# Side-chain replacements in a minibinder against PTS sugar transporter subunit IIA

The target was PTS sugar transporter subunit IIA from Microbacterium.

Target sequence: MTVILSPLVGVVLPLADVPDQLFAQGAMGPGVAVEPPLEIVDVVSPVEGTLLQVFPHAFVVVTDEGVGVLVHLGLDTVQLQGEGFTPYAAKGDRVAAGTPVIAYDVPAIRAAGLASVVPVVVLERSADDVSLHAAEGAEITPGTPLLSV

Starting binder sequence: SRRERRLAFFKRVIRLQFERAGVSDEDYRAIAEILDQLSDENARDLFFELVLPPQYSPDFLERIRAKYGVD

This is the structural model for those sequences.
């Protein structure tokens, strides 16, 4: 069993409520979302593992057991070409759970008119493989259990 | 097999992303064939390159073929 910790502070909401069909329909995988407060927040690795990819607006970390977790910062935020995001870590880095990966300037994303919600999804898994550990609507902090696989 | 399930997942997501971006079915089929030729690591890298920054220059297939040494 792999425990996936919240990568950031915020309010937990169903993945189905994310206003992006790729995430809401589960195409990227099962999971949940976190809506951060309107402030600059650090986004940390939800698991111990290796960063398979780091973009300004998203990262993927894989555990030694092969569980891949995508953390996507806001929606359509690739169009900002890195504005509002400061990476702390790079593709190939080994990270502990809780290691900072990206600083997320939520006010900047919201000022650009984009949604700030953060999908957290488990790649290559079905909904039946994943359990939610946080109540929908609950406030959550980094390092608190969010999902398990 | 695990590789077969992973490639099927990659292809499914890429197809959805290409439909959103207006990329042709012909280009999708070329990408699907390329994925079948790549190592597990390269297929994963290509998947993230196509899905997470989903903007495609007109020559993206040519660049991918050159980058990975495939036809």
């Amino acid at each position: 069993m792999t425990v996936i910790l919240s990568p950031l502070v915020g309010v937990v909401l169903p993945l189905a409520d994310v206003p992006d069909q790729l995430f809401a329909q589960g195409a990227m995988g099962p999971g949940v979302a976190v809506e951060p407060p309107l402030e600059i927040v650090d986004v940390v690795s939800p698991v111990e593992g290796t960063l398979l990819q780091v973009f300004p607006h998203a990262f993927v970390v894989v555990t030694d057991e092969g569980v891949g977790v995508l953390v996507h910062l806001g929606l359509d935020t690739v169009q900002l070409q890195g504005e509002g995001f400061t990476p702390y870590a790079a593709k190939g880095d080994r990270v502990a759970a809780g290691t900072p990966v990206i600083a997320y300037d939520v006010p900047a994303i919201r000022a650009a008119g984009l949604a700030s919600v953060v999908p957290v999804v488990v790649l290559e898994r079905s909904a039946d493989d994943v359990s939610l550990h946080a109540a929908e609507g609950a406030e959550i902090t980094p390092g608190t259990p969010l999902l398990s696989v | 097999s695990r590789r077969e399930r992973r490639l099927a997942f990659f292809k499914r997501v890429i197809r959805l992303q290409f439909e959103r971006a207006g990329v042709s079915d012909e280009d999708y089929r070329a990408i699907a064939e390329i994925l079948d030729q790549l190592s597990d690591e390269n297929a994963r890298d290509l998947f993230f390159e196509l899905v997470l920054p989903p903007q495609y220059s007109p020559d993206f297939l040519e660049r991918i073929r050159a980058k990975y040494g495939v036809d």

All structures and outcomes described here were computed predictions, and none was confirmed by experiment.

## The binder's third helix and its neighbours

The first variant paired F9T with F48Y, which reduced predicted binding. Binder F9 had rested against target M28 and E124, whereas the short threonine found no steady partner. Y48 kept target V60 and L123 but traded target Q53 for L52. Either replacement could have been responsible. The parent sequence, meaning the best design so far, remained the starting one.

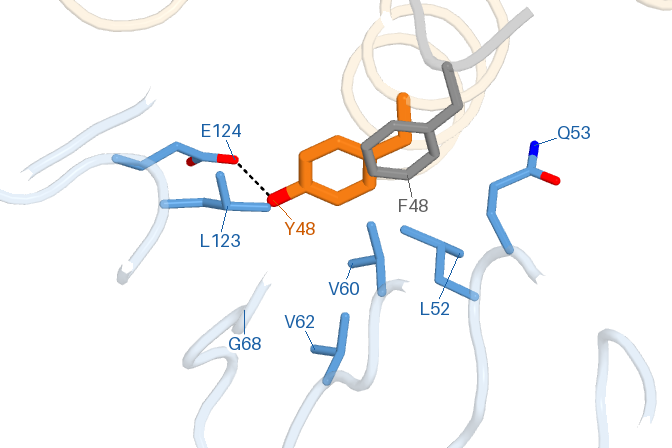
F48Y near target L52, Q53, V60 and L123, with the old side chain gray, the new one orange and target residues blue. Here and below, any dashes link polar atoms that lie close in one sampled model; a bond that most other predictions lack is treated as absent in the text.

P54I, in the binder loop after helix 3, left modelled binding flat against the parent sequence and was not kept. Proline and isoleucine both lay against target V78, suggesting that either nonpolar side chain could serve that contact.

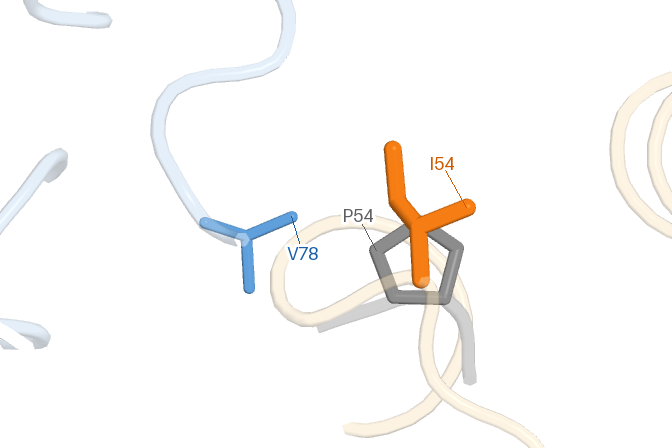
P54I beside target V78.

With V51I and L52K together, predicted affinity sank below that of the parent sequence. In helix 3, binder V51 had touched target M28, while binder L52 met target F55 and L70 and made a backbone hydrogen bond to H57. The variant could not be placed reliably on the target. A charged lysine among nonpolar residues was a plausible cause, though it was never tested alone.

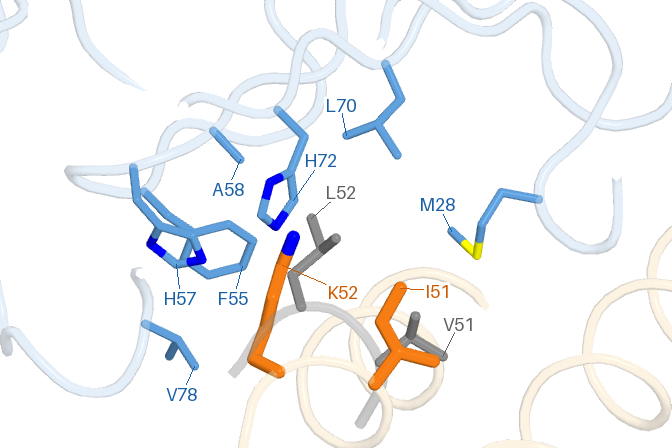
V51I and L52K among target M28, F55, H57 and L70.

What F48H did was cut predicted binding sharply. The binder's phenylalanine had fitted against target Q53, V60 and L123, and with histidine no dependable binding arrangement emerged. This largely nonpolar patch probably suited a hydrophobic ring better than a smaller, more polar one.

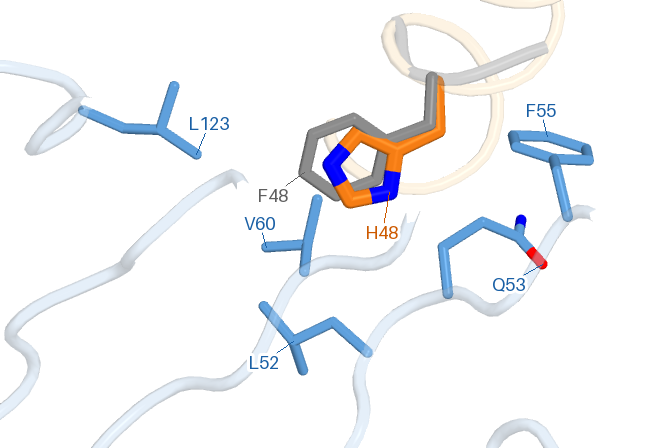
F48H laid onto the earlier design's pose, with target Q53, V60 and L123.

L52F on the binder gave computed binding level with the parent sequence, so leucine stayed. The ring retained target F55 and L70 and reached H72, but the backbone hydrogen bond to target H57 disappeared. The gain and loss may have cancelled.

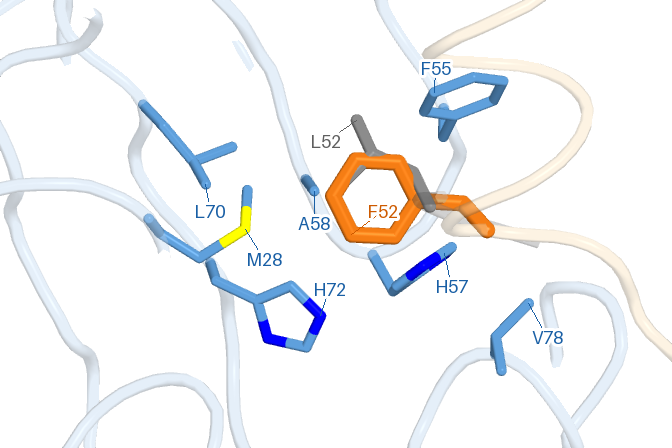
Binder L52F with target F55, H57, L70 and H72.

For the variant combining D45F and F48Y, expected affinity fell far below that of the parent sequence. Binder D45, in helix 3, had formed a salt bridge with target K91, which phenylalanine could not supply. The variant's position on the target was uncertain, and the loss of charge could not be separated from the added hydroxyl at position 48.

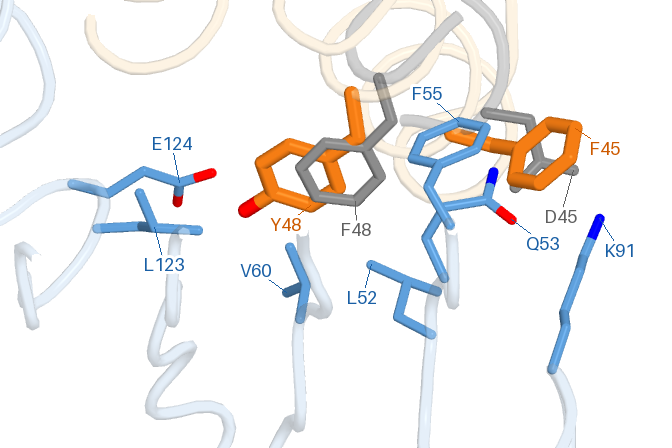
D45F and F48Y with target Q53, V60, K91 and L123.

## Around target M28 and E124

F9Y, in binder helix 1, boosted predicted binding greatly and entered the parent sequence. The ring still lay against target M28 and E124, and its new hydroxyl hydrogen-bonded to the backbone of M28. Adding a polar contact without giving up packing seemed a likely explanation in this sequence.

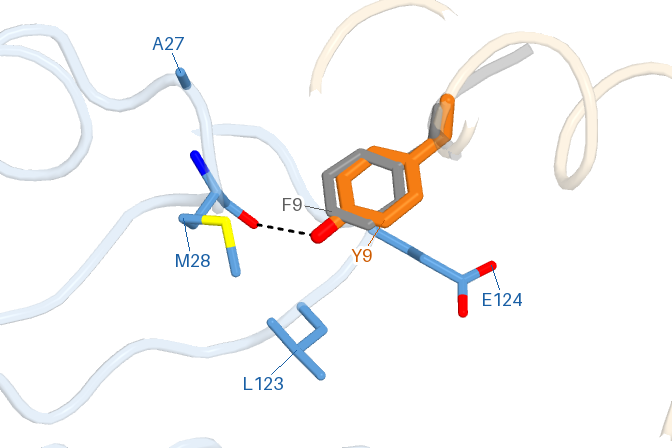
F9Y beside target A27, M28, L123 and E124.

R6S on the same helix moved modelled binding up and was also carried forward. Arginine had leaned on target E124 and formed a salt bridge with it, whereas serine made a hydrogen bond to that residue. A short side chain may have cost less to hold in place than a long, flexible one.

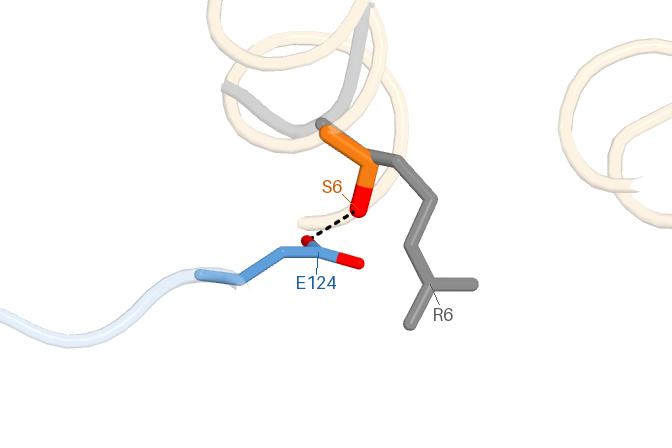
R6S beside target E124.

The V51D variant's predicted affinity dropped far below that of the parent sequence, which now held S6 and Y9. Binder V51 had sat against target M28, and the aspartate variant had no reliable placement. Burying a carboxylate beside methionine would probably have stripped away its water without offering a compensating partner.

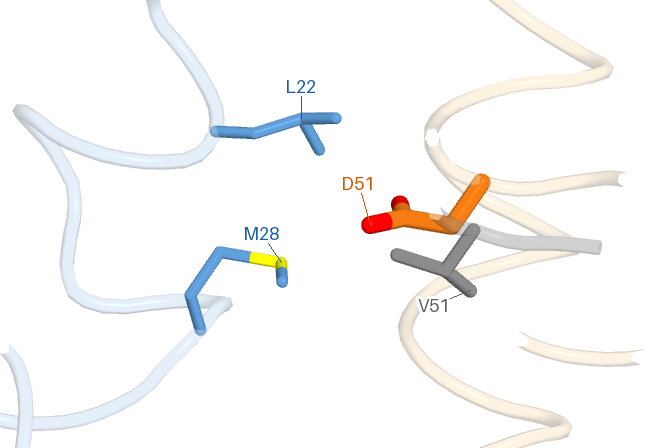
V51D near target L22 and M28.

What F10W did was lower computed binding. At this position in binder helix 1, both phenylalanine and tryptophan only grazed target E124. The larger ring gained nothing visible, and the contacts did not explain the decline.

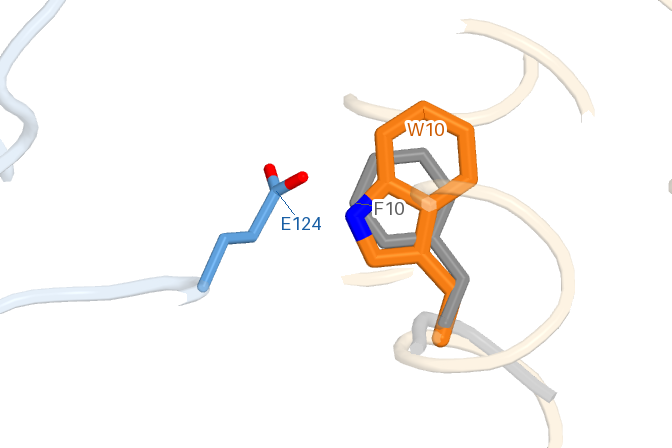
F10W near target E124.

F47V and L52A, both in binder helix 3, brought predicted binding down from the parent sequence. Position 47 lost its faint contact with target M28. A52 kept target F55 but lost L70, and its backbone hydrogen bond moved from target H57 to H72. Binder Y9 and V51 also came away from target M28, suggesting that the smaller side chains let the interface shift.

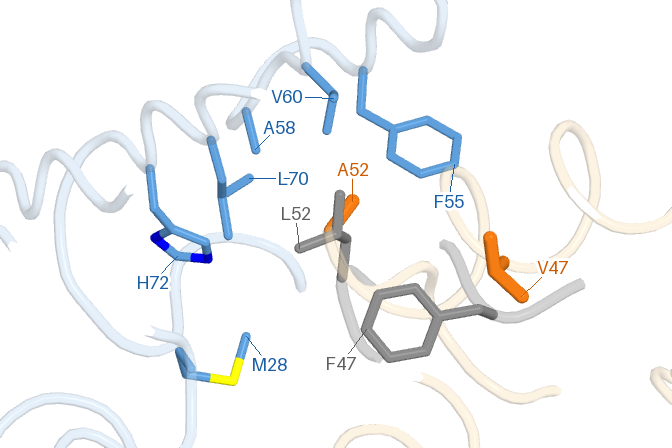
F47V and L52A with target M28, F55, L70 and H72.

The V13A variant's expected affinity sank far below that of the parent sequence. In helix 1, valine had brushed target L22, A27 and M28, while alanine settled against A27 alone. Binder F10 and F47 drew closer to target E124 and M28, respectively, and binder Q55 lost target V78. Valine may have been a spacer that mattered more than its light contacts implied.

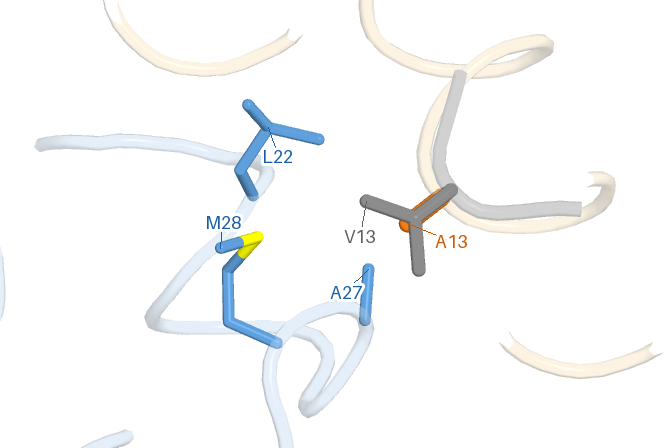
V13A facing target L22, A27 and M28.

## The target's strands and the surfaces flanking them

Together, R20N and F48Y reduced predicted binding steeply. Binder R20, in helix 1, had formed a salt bridge with target D20, but the shorter, neutral asparagine scarcely reached target Q21. Y48 kept the same partners as F48, while binder R44 left target L52 for a salt bridge with E124. Losing the D20 pairing was a plausible cause, although every variant containing F48Y fared poorly.

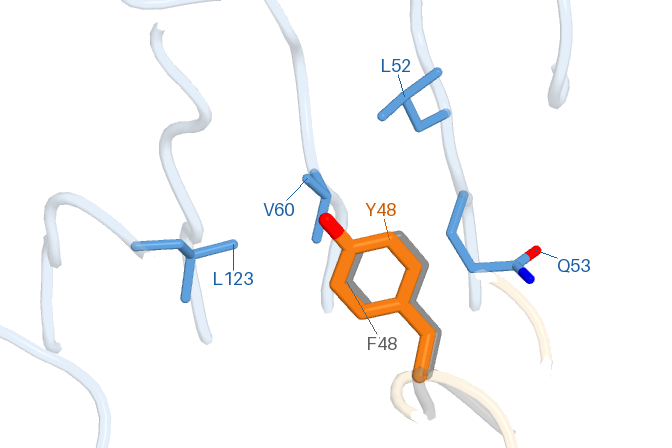
F48Y against target L52, Q53, V60 and L123.

L52F on the binder, this time alongside S6 and Y9, sent modelled binding far below the parent sequence. Again the ring reached target H72 and the bond to H57 vanished. Now binder P53 also lost target F55, binder Q55 lost target V78, and binder F48 exchanged target L52 for F55. The bulkier ring apparently disturbed its neighbours, so its earlier neutrality did not transfer to this sequence.

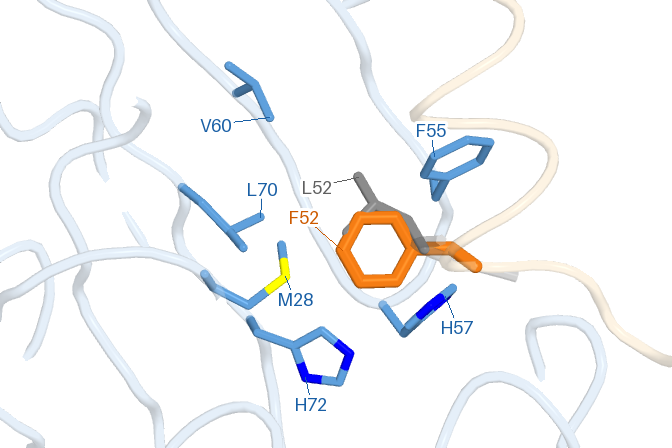
Binder L52F among target F55, H57, V60, L70 and H72.

With Q17Y and P53Q, predicted affinity rose above that of the parent sequence, and both replacements were kept. In helix 1, Q17 had only skimmed target L22, whereas tyrosine covered L22 and M28, nonpolar partners suited to a ring. In the loop, binder Q53 preserved proline's contact with target F55 and added V78. Binder V13 also closed onto target M28. Broader packing probably helped, but neither replacement was tested alone.

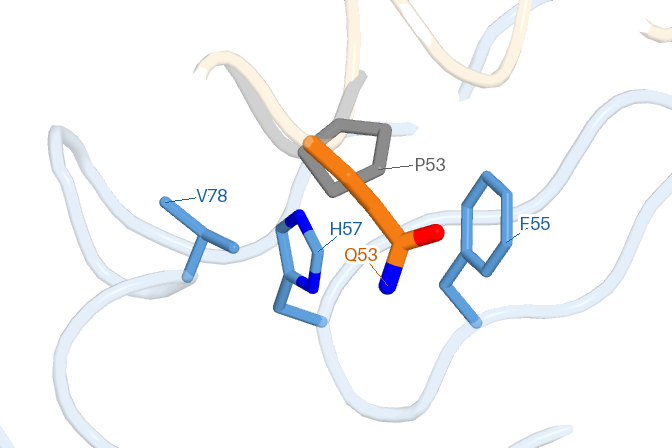
P53Q beside target F55, H57 and V78.

What binder Q53N did was leave computed binding about where it was, so glutamine stayed. The shorter asparagine held target F55 but let go of V78, which binder P54 picked up. That handover may have covered the loss.

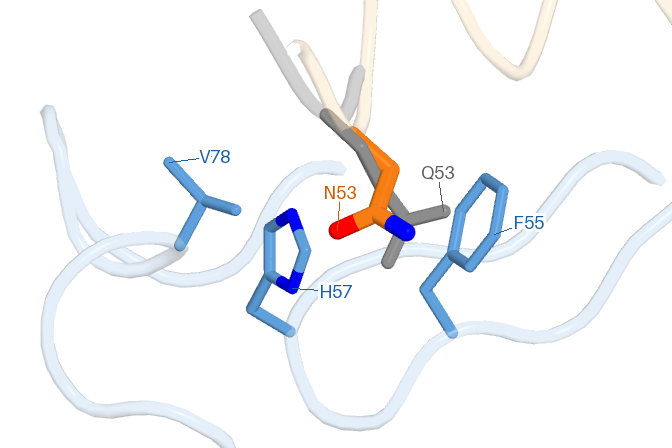
Binder Q53N with target F55, H57 and V78.

F48V on the binder took predicted binding down relative to the parent sequence. Valine still met target Q53 and V60 but no longer reached target L52 or L123. Binder Y9 and V13 also lost their packing against target M28, and new helix 1 contacts elsewhere evidently did not compensate. Position 48 seemed to need size as well as hydrophobicity.

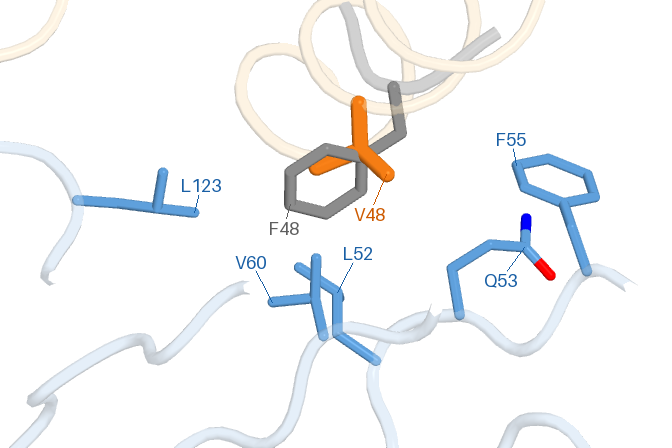
F48V with target L52, Q53, V60 and L123.

## The binder's loop and first helix

The Q55K variant's expected affinity stayed level with the parent sequence, and it was not adopted. This binder loop residue swapped a glancing contact with target V78 for an equally light one with target Q81, so the new charge apparently had little to act on.

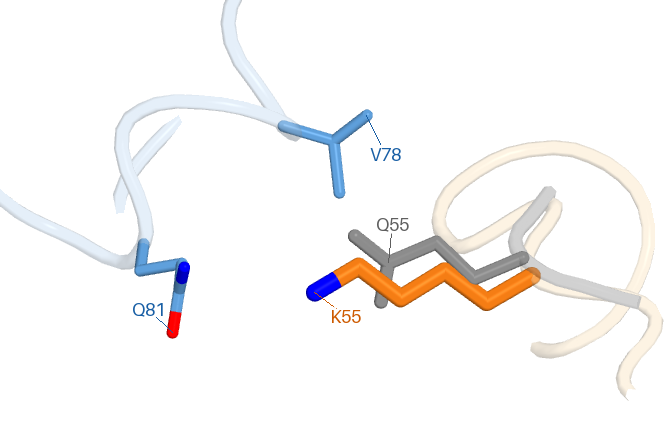
Q55K near target V78 and Q81.

Y9F, which restored the binder's original residue, left predicted binding essentially unchanged, and tyrosine was retained. The ring kept target M28 and E124 but lost the hydrogen bond to the M28 backbone. Binder L16 gained target L22, while binder V13 lost M28. Despite the large earlier gain from F9Y, the hydroxyl seemed dispensable here, perhaps because binder Y17 now also held target M28.

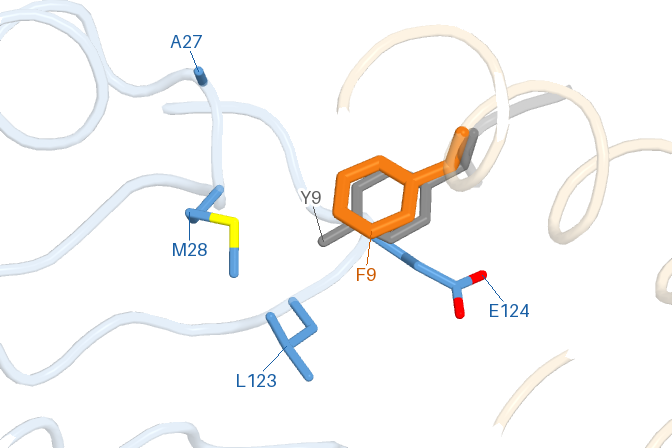
Y9F beside target A27, M28, L123 and E124.

## The whole interface

The best design carried R6S, F9Y, Q17Y and P53Q. It was predicted to bind far better than the starting design, with a confidently modelled interface.

Final binder sequence: SRRERSLAYFKRVIRLYFERAGVSDEDYRAIAEILDQLSDENARDLFFELVLQPQYSPDFLERIRAKYGVD

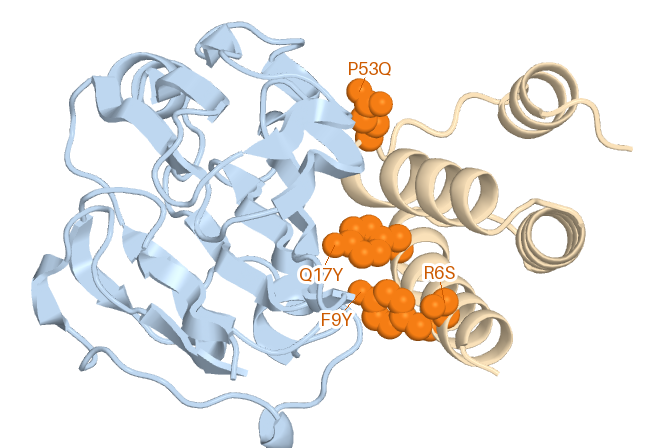
The final complex, with the target pale blue, the binder pale orange and side chains that differ from the start shown as orange spheres.

On binder helix 3, the predictions favored phenylalanine at 48 against target L52, Q53, V60 and L123, valine at 51 against target M28, and leucine at 52 against target F55 and L70. On helix 1, they favored serine at 6 beside target E124, an aromatic ring at 9 and valine at 13 near target M28. Tyrosine at 17 was favored jointly with glutamine at 53, where asparagine also served. Binder R20 and D45 seemed worth keeping for their salt bridges to target D20 and K91, though neither was replaced alone.

The predictions argued against charge in the nonpolar contacts at binder position 51 and probably 52, smaller side chains at 13 or 48, tryptophan at 10, and phenylalanine at 52 once helix 1 had changed. Loop positions 54 and 55 tolerated the replacements tried but gained nothing from them.